Nanobody substitutions against a Nonomuraea tetratricopeptide repeat protein

The target is a tetratricopeptide repeat (TPR) protein from Nonomuraea, or possibly one domain of it. The site is mostly helical, taking in target residues from H35 to A47 and from F68 to N83, with a short loop at G72 and D73.

Target sequence: MNNLGLALREVRRFEEAIAAHEQATAIHREVGDRHAEGRALNNVGIALQQVWRFEEAIASHQQAATIFEAFGDHYSRDIALANLAEDRRLRDE

Starting nanobody: QVQLQESGGGLVQPGGSLRLSCAASGLISDRYATSWYRQAPGKERELVATTRSRSGSTQYADSVKGRFTISRDNAKNTVSLQMNSLKPEDTAVYYCNLEELVGGRLYDYWGQGTQVTVSS

The predicted pose of the binder on its target:
């Protein structure tokens, strides 16, 4: 398999991860598990970053940070904010 | 796979002390936070205290500040919660939680819980 074929396989893996995390986010939202929703949003944001969908990644990380702040979980909030900063940095390259 | 084992719960009179411990195994990252949550019957689970692996920084709920101390014992690979000046309102199941950071992603793990009962 050539380098292009390997790169396309990696993109598909990330797109499948995005779909799985978005489904988890929606389920957690429906059942009211806000902390689990925050974690899913953070993780989908990482996957979006990997496929260069930076504006969506920024939005997802911002939402995660907002949820974690409301719970008083400053550790997870700081992680989501650091990921947000990295999204912006990569977008502006 | 991270596994958590709590210990140290029990029955104590008001004004007494207990020390909870949480042993973690299976970590693949050196970046994580260990927290204690508690849940009283009919109430929502609440964050009690957190310590971060790298910085050692701590966070406490207002209701326990000055009475509870979270600490890490590197020799025993455990996180402890020293609970002093216990009150009946501290009665709850206490859960150890670990949130592991792997490649920017957050994964959480929970212990089975340990009962703390403060009876007047």
């Amino acid at each position: 398999m050539n380098n292009l074929g390997l790169a396309l396989r990696e993109v598909r893996r990330f797109e499948e991860a995005i779909a799985a995390h978005e489904q988890a986010t929606a389920i957690h939202r429906e059942v009211g598990d806000r902390h689990a929703e925050g974690r899913a949003l953070n993780n989908v944001g990482i996957a979006l970053q990997q496929v260069w969908r930076f504006e969506e990644a920024i939005a997802s990380h911002q939402q995660a940070a907002t949820i974690f702040e409301a719970f008083g979980d400053h550790y997870s909030r700081d992680i989501a904010l650091a990921n947000l900063a990295e999204d912006r940095r990569l977008r502006d390259e | 796979q991270v596994q958590l084992q709590e210990s140290g719960g029990g029955l104590v009179q008001p004004g007494g002390s207990l020390r909870l411990s949480c042993a973690a195994s299976g970590l693949i990252s050196d970046r994580y936070a260990t927290s204690w949550y508690r849940q009283a019957p009919g109430k929502e689970r609440e964050l009690v205290a957190t310590t971060r692996s790298r910085s050692g920084s701590t966070q406490y709920a207002d209701s326990v500040k000055g009475r509870f101390t979270i600490s890490r014992d590197n020799a025993k690979n455990t996180v402890s919660l020293q609970m002093n000046s216990l009150k009946p309102e501290d009665t709850a199941v206490y859960y150890c939680n670990l949130e592991e950071l792997v490649g920017g992603r957050l994964y959480d793990y929970w212990g089975q819980g340990t009962q703390v009962t403060v009876s007047s």

Numbering runs sequentially along each chain, without an antibody scheme. No laboratory measurement is involved: every structure and outcome is a computed prediction.

At the start, the binder's CDR1 and CDR2 meet the target around H74 and Y75, while CDR3 reaches across target R39, N42, N43, I46, I79 and N83. Each candidate is made from the best design so far and compared with it.

The first candidate changes R to Y at position 52, Q to R at position 59 and L to S at position 101, and it scores above the starting design. Binder Y52 still packs on target Y75 but gives up the arginine's salt bridge to target D78. Binder R59 stays against target H74 and hydrogen bonds to it instead of the G72 backbone. Binder S101 keeps contact with target I79 and adds a backbone hydrogen bond to Y75, while binder L106 gains packing on target R39 and N42. The credit cannot be divided here, and all three substitutions are carried forward.

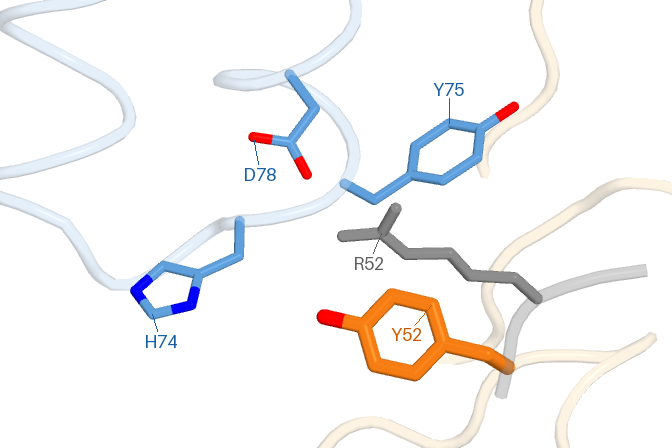
R to Y at position 52 near target H74, Y75 and D78, with the old side chain gray, the new one orange and the target's residues blue. These views use one predicted model apiece and draw its polar contacts as dashes; the text goes by what most predictions agree on, which may be fewer bonds.

Next come Y to I at position 32, A to I at position 33 and L to S at position 106, which together are expected to reduce affinity sharply. No reliable complex is predicted. Binder Y32 only grazed target Y75 and A33 packed on it, while L106 lay among target R39, N42, F68, S76 and I79. Serine probably cannot fill that space, though either isoleucine may also contribute.

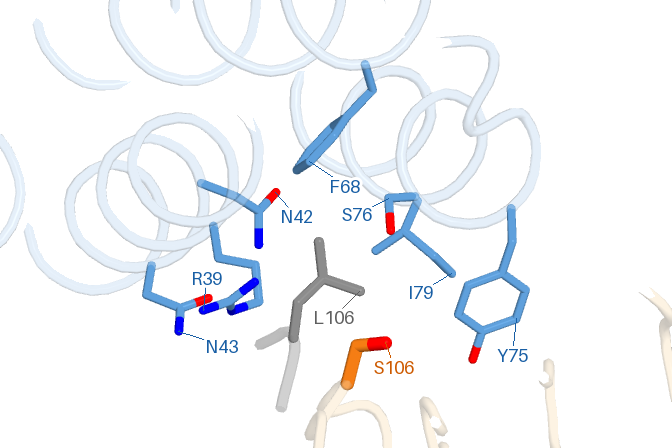
L to S at position 106, laid onto the earlier design's pose, with target N43, F68, S76 and I79.

With S to D at position 101, G to V at position 104 and L to G at position 106, the candidate underperforms badly in silico. Its placement on the target is uncertain. The substitutions put a charge where the binder touched target I79, branch the residue whose backbone bonded to target N42 and N83, and remove the leucine side chain. Any of these could be responsible.

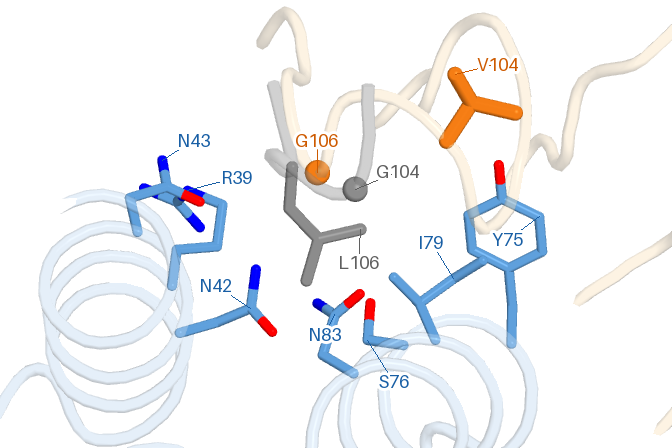
L to G at position 106 and G to V at position 104, laid onto the earlier design's pose, with target N42, N43, I79 and N83.

Combining Y to I at position 32, Y to T at position 52 and G to I at position 104 is computed to be very unfavorable. There is no trustworthy pose to inspect. Threonine offers target Y75 less surface than tyrosine did, and isoleucine may disturb the binder backbone beside target N42 and N83.

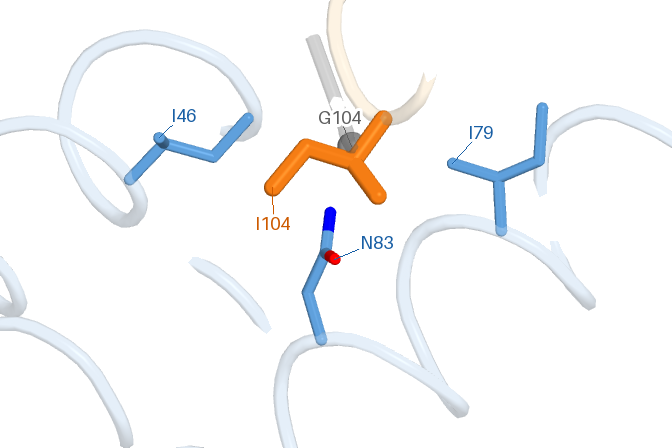
G to I at position 104, with target I46, I79 and N83.

The set of R to K at position 31, E to S at position 99 and R to Y at position 105 is expected to enhance affinity. Binder K31 makes a backbone hydrogen bond to target Y75, which the arginine hardly reached. Binder S99 keeps packing on Y75 and loses the glutamate's contacts with target H35 and S76, but it also removes a negative charge near target D73, plausibly easing repulsion. Binder Y105 packs on target N43 and I46 as the arginine did, without its hydrogen bond to Q50. All three are kept.

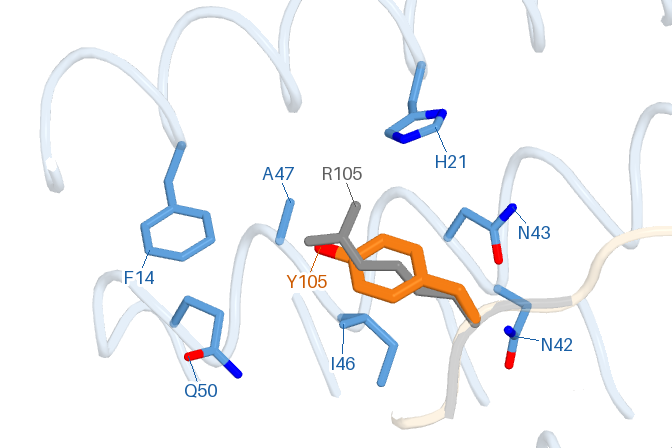
R to Y at position 105, with target N43, I46, A47 and Q50.

Changing Y to F at position 52, S to D at position 101 and G to S at position 103 is predicted to be highly damaging. The binder finds no convincing placement. Phenylalanine retains the ring that met target Y75, and binder G103 had only brushed target I46. An aspartate beside the hydrophobic target I79 is a reasonable suspect, although it is not isolated.

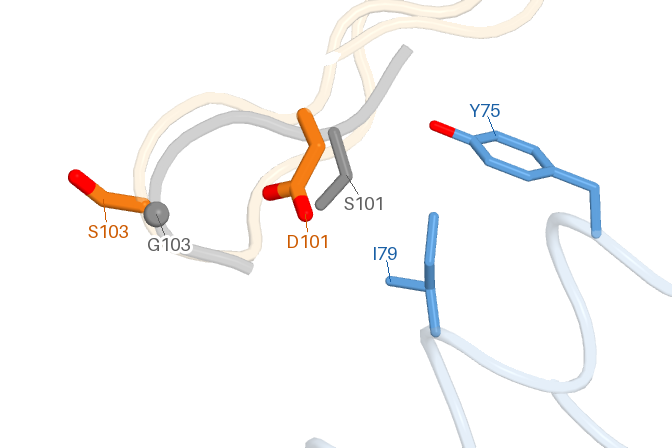
S to D at position 101 and G to S at position 103, with target Y75 and I79.

On its own, K to L at position 31 scores below the best design so far. The leucine keeps the backbone hydrogen bond to target Y75 and adds packing there, but binder framework residue L47 loses touch with target G72. That distant loss may reflect a small shift of the whole binder, offsetting the local gain.

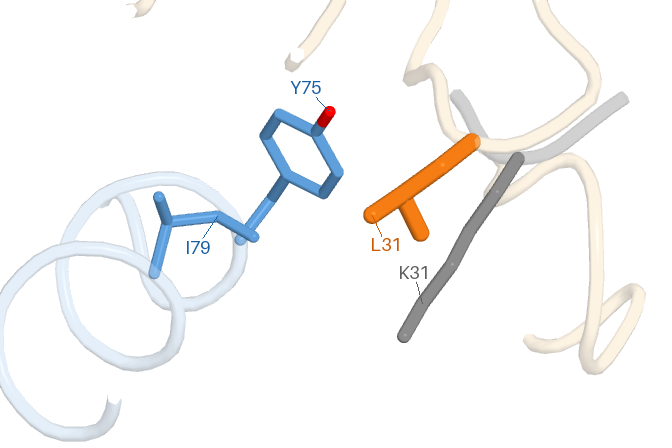
K to L at position 31, with target Y75 and I79.

Reverting Y to R at position 105 is computed to be unfavorable. Both side chains pack on target N43 and I46, so the contacts do not explain the difference. A flat, uncharged ring may cover this partly hydrophobic helix face better, and the result suggests that tyrosine contributed to the earlier three-way gain.

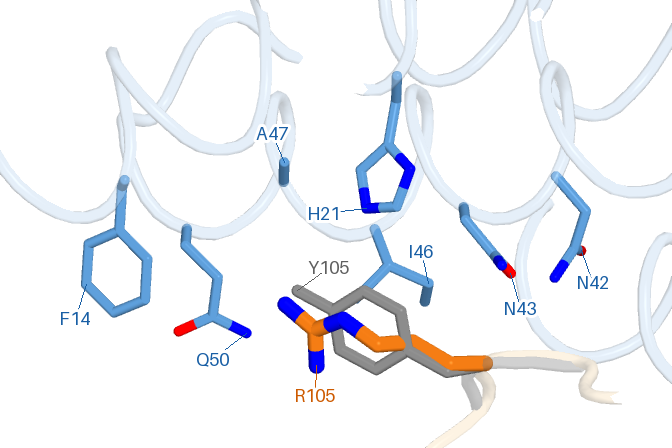
Y to R at position 105, with target N43, I46 and A47.

A candidate carrying A to W at position 33, Y to M at position 105 and D to E at position 108 scores far below the best design so far. No dependable pose emerges. Tryptophan may crowd target Y75, methionine removes the ring from target N43 and I46, and glutamate lengthens the side chain that paired with target R39. Their effects cannot be separated.

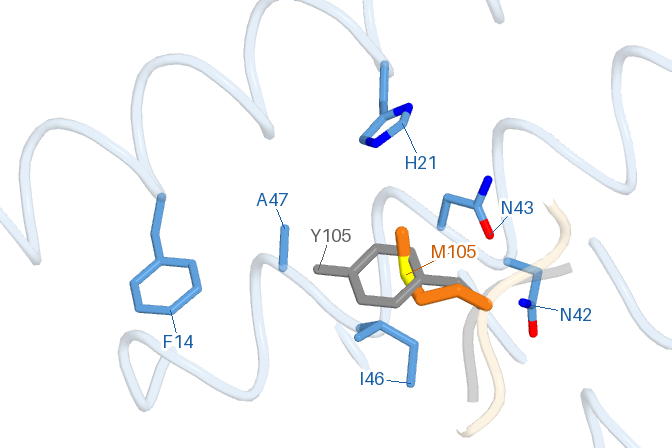
Y to M at position 105, with target N43, I46 and A47.

Taken together, A to V at position 33, Y to R at position 52 and Y to R at position 105 underperform in silico. Binder V33 and R52 still pack on target Y75, and R105 on target N43 and I46, but binder L47 leaves target G72. Arginine at 52 does not recover its original salt bridge. Since R105 is unfavorable alone, the other two cannot be judged from this result.

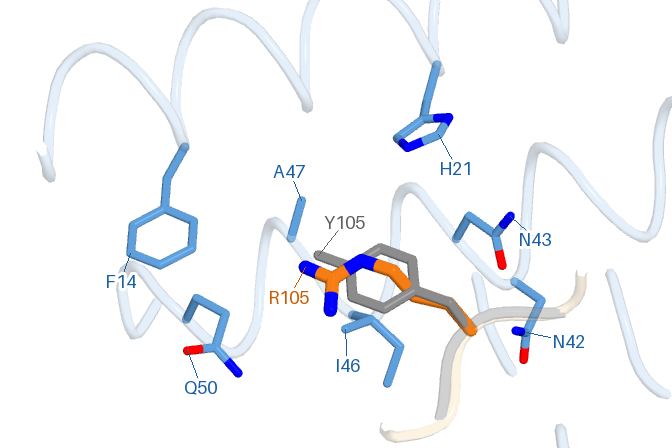
Y to R at position 105, with target N43, I46 and Q50.

Going back from R to Q at position 59 is predicted to be tolerated, with essentially no change. Glutamine packs on and hydrogen bonds to target H74, as arginine does, and adds a bond to the G72 backbone. A long polar side chain seems sufficient here, with or without charge. The best design so far keeps R59.

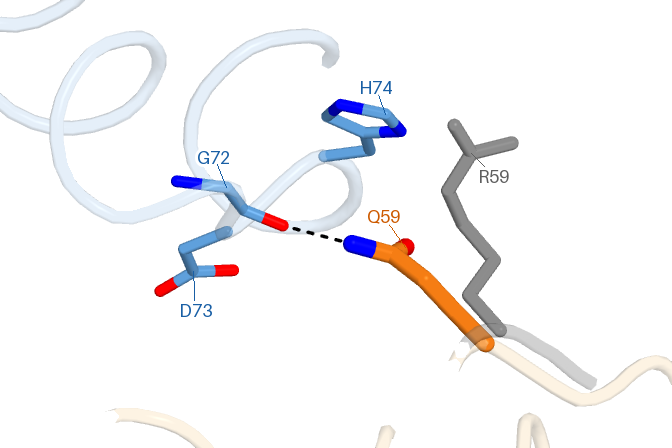
R to Q at position 59, with target G72, D73 and H74.

A single substitution, A to M at position 33, is expected to reduce affinity greatly. Methionine still packs on target Y75, but binder S99 loses its contact with that residue and binder L47 loses target G72. The longer side chain probably props the surfaces apart where alanine lets them sit close.

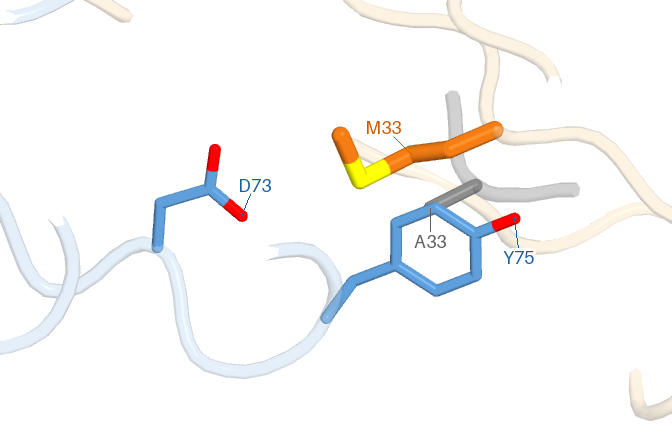
A to M at position 33, with target D73 and Y75.

S to V at position 99 scores below the best design so far. Either residue packs on target Y75, leaving no change in contacts to account for the drop. A branched, nonpolar side chain may fit less comfortably near the polar target S76.

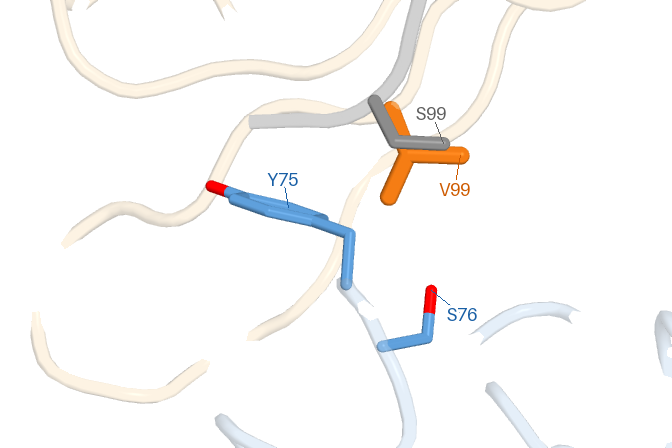
S to V at position 99, with target Y75 and S76.

When K to Y at position 31 joins S to D at position 101 and G to I at position 104, the result is computed to be strongly unfavorable. The complex cannot be modelled with confidence. All three original residues made backbone hydrogen bonds, 31 and 101 to target Y75 and 104 to target N42 and N83. Side chains can disrupt such bonds indirectly by reshaping a loop, which may be happening here.

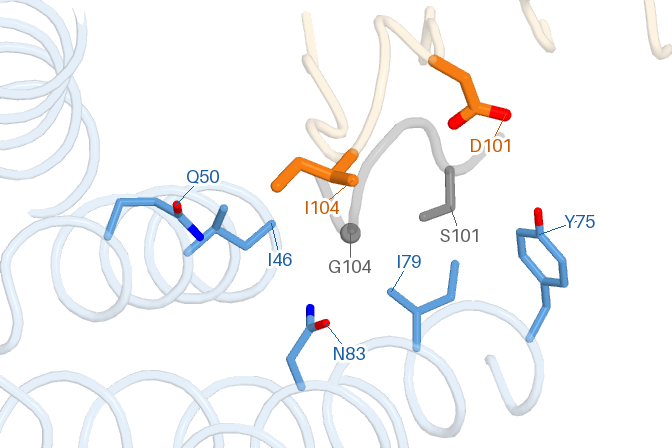
G to I at position 104 and S to D at position 101, with target I46, Y75, I79 and N83.

The combination of K to V at position 31, G to L at position 104 and L to S at position 106 underperforms by a wide margin in silico. It yields no credible pose. Beyond the change beside target Y75, it adds bulk near target N83 and withdraws hydrophobic surface from target F68 and I79, and either could unseat CDR3.

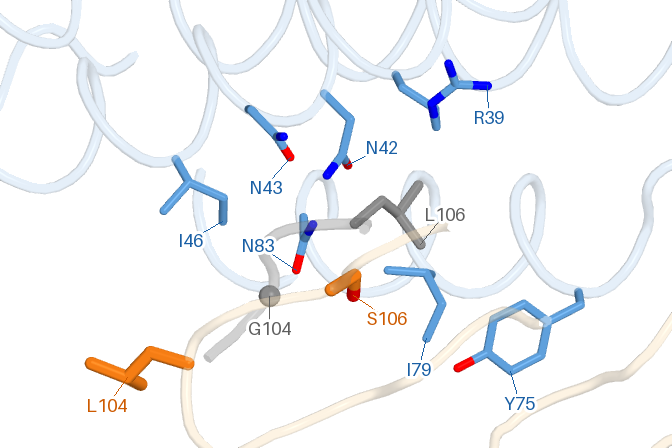
G to L at position 104 and L to S at position 106, laid onto the earlier design's pose, with target N42, N43, I79 and N83.

Substituting E to L at position 100, G to H at position 104 and D to E at position 108 is predicted to be severely damaging. The docking is again unresolved. Binder E100 made little contact with target Y75, and glutamate at 108 preserves the charge facing target R39, so suspicion falls mainly on the loss of glycine.

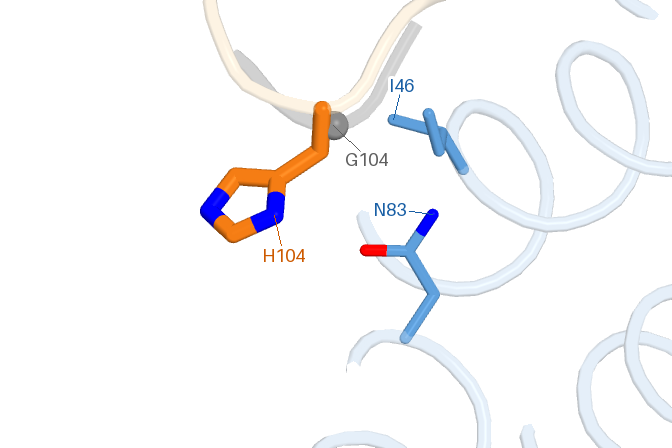
G to H at position 104, with target I46 and N83.

By itself, G to R at position 104 scores far below the best design so far. This one substitution is enough to leave the binder without a reliable pose. Glycine may allow a backbone shape, or a close approach to target N42 and N83, that larger residues cannot match. That reading also fits the candidates with valine, isoleucine, leucine or histidine here.

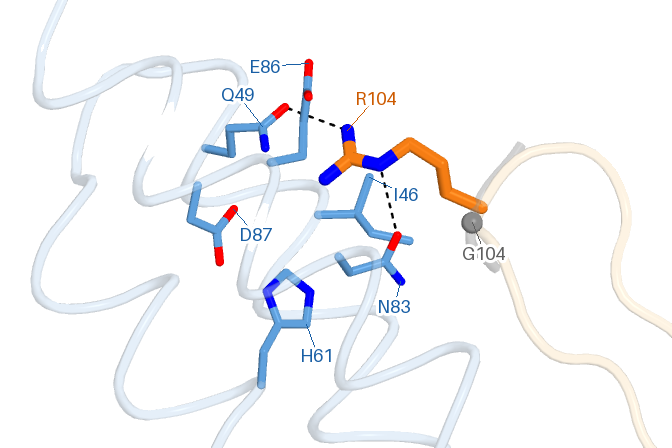
G to R at position 104, with target I46, N83, E86 and D87.

Introducing Y to R at position 32, A to L at position 33 and L to V at position 106 is expected to reduce affinity steeply. The predicted arrangement is too uncertain to read. Leucine at 33 may crowd target Y75, as methionine seems to, and the shorter valine may not reach target F68 and I79. The arginine's role is unknown.

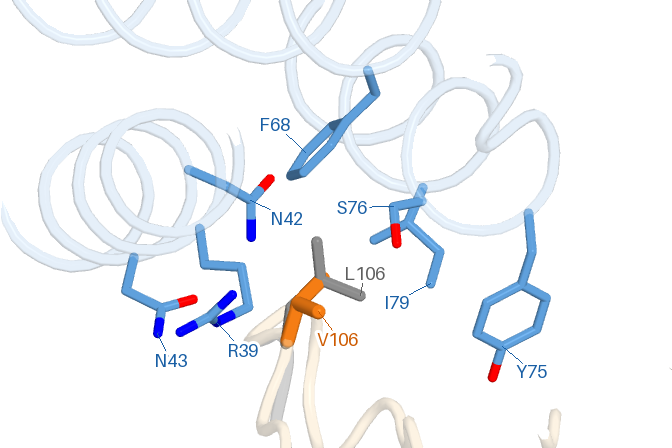
L to V at position 106, with target N42, F68, S76 and I79.

D to M at position 108 is predicted to be advantageous. The aspartate packed on target R39 and formed a salt bridge with it. Methionine gives up the bridge, keeps the packing and extends to target H35 and F68. An exposed salt bridge competes with water, so covering these aromatic side chains and the arginine's nonpolar stem may be worth more. The substitution is kept.

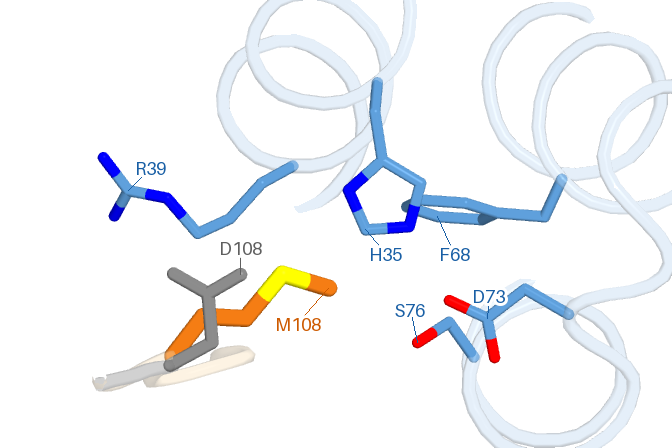
D to M at position 108, with target H35, R39 and F68.

The best design overall carries K31, Y52, R59, S99, S101, Y105 and M108. It scores far above the starting nanobody, and its interface is predicted with confidence.

Final nanobody: QVQLQESGGGLVQPGGSLRLSCAASGLISDKYATSWYRQAPGKERELVATTYSRSGSTRYADSVKGRFTISRDNAKNTVSLQMNSLKPEDTAVYYCNLSESVGGYLYMYWGQGTQVTVSS

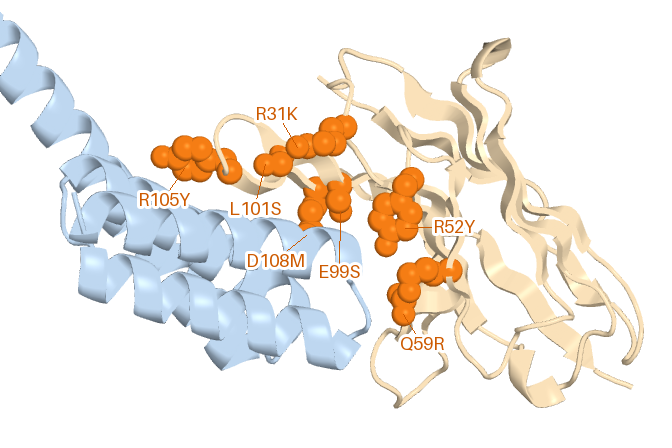
The whole final complex, with the target pale blue, the binder pale orange and the side chains that differ from the start as orange spheres.

The predictions favor a CDR3 that lies close against the target's helices. Binder position 104 favors glycine, with its backbone bonded to target N42 and N83. Position 105 prefers tyrosine to arginine over target N43 and I46, and position 108 prefers methionine to aspartate against target H35, R39 and F68. Leucine at 106 sits among target N42, F68, S76 and I79 and appears worth keeping, although it is only ever replaced alongside other substitutions.

Target Y75 is the other center of the modelled interface. Around it, the predictions favor a small alanine at binder position 33, serine over valine at 99 and lysine over leucine at 31. Binder Y52 and S101 also meet it, but their benefit is shown only within a group. Position 59 accepts arginine or glutamine at target H74. From the binder's framework, Y37 hydrogen bonds to target H35 and D73, and L47 rests on target G72.

The clearest things to avoid, by these predictions, are replacing the binder's G104 and putting a long side chain at 33. Shrinking L106 or placing aspartate at 101 also looks risky, on the weaker evidence of combined substitutions.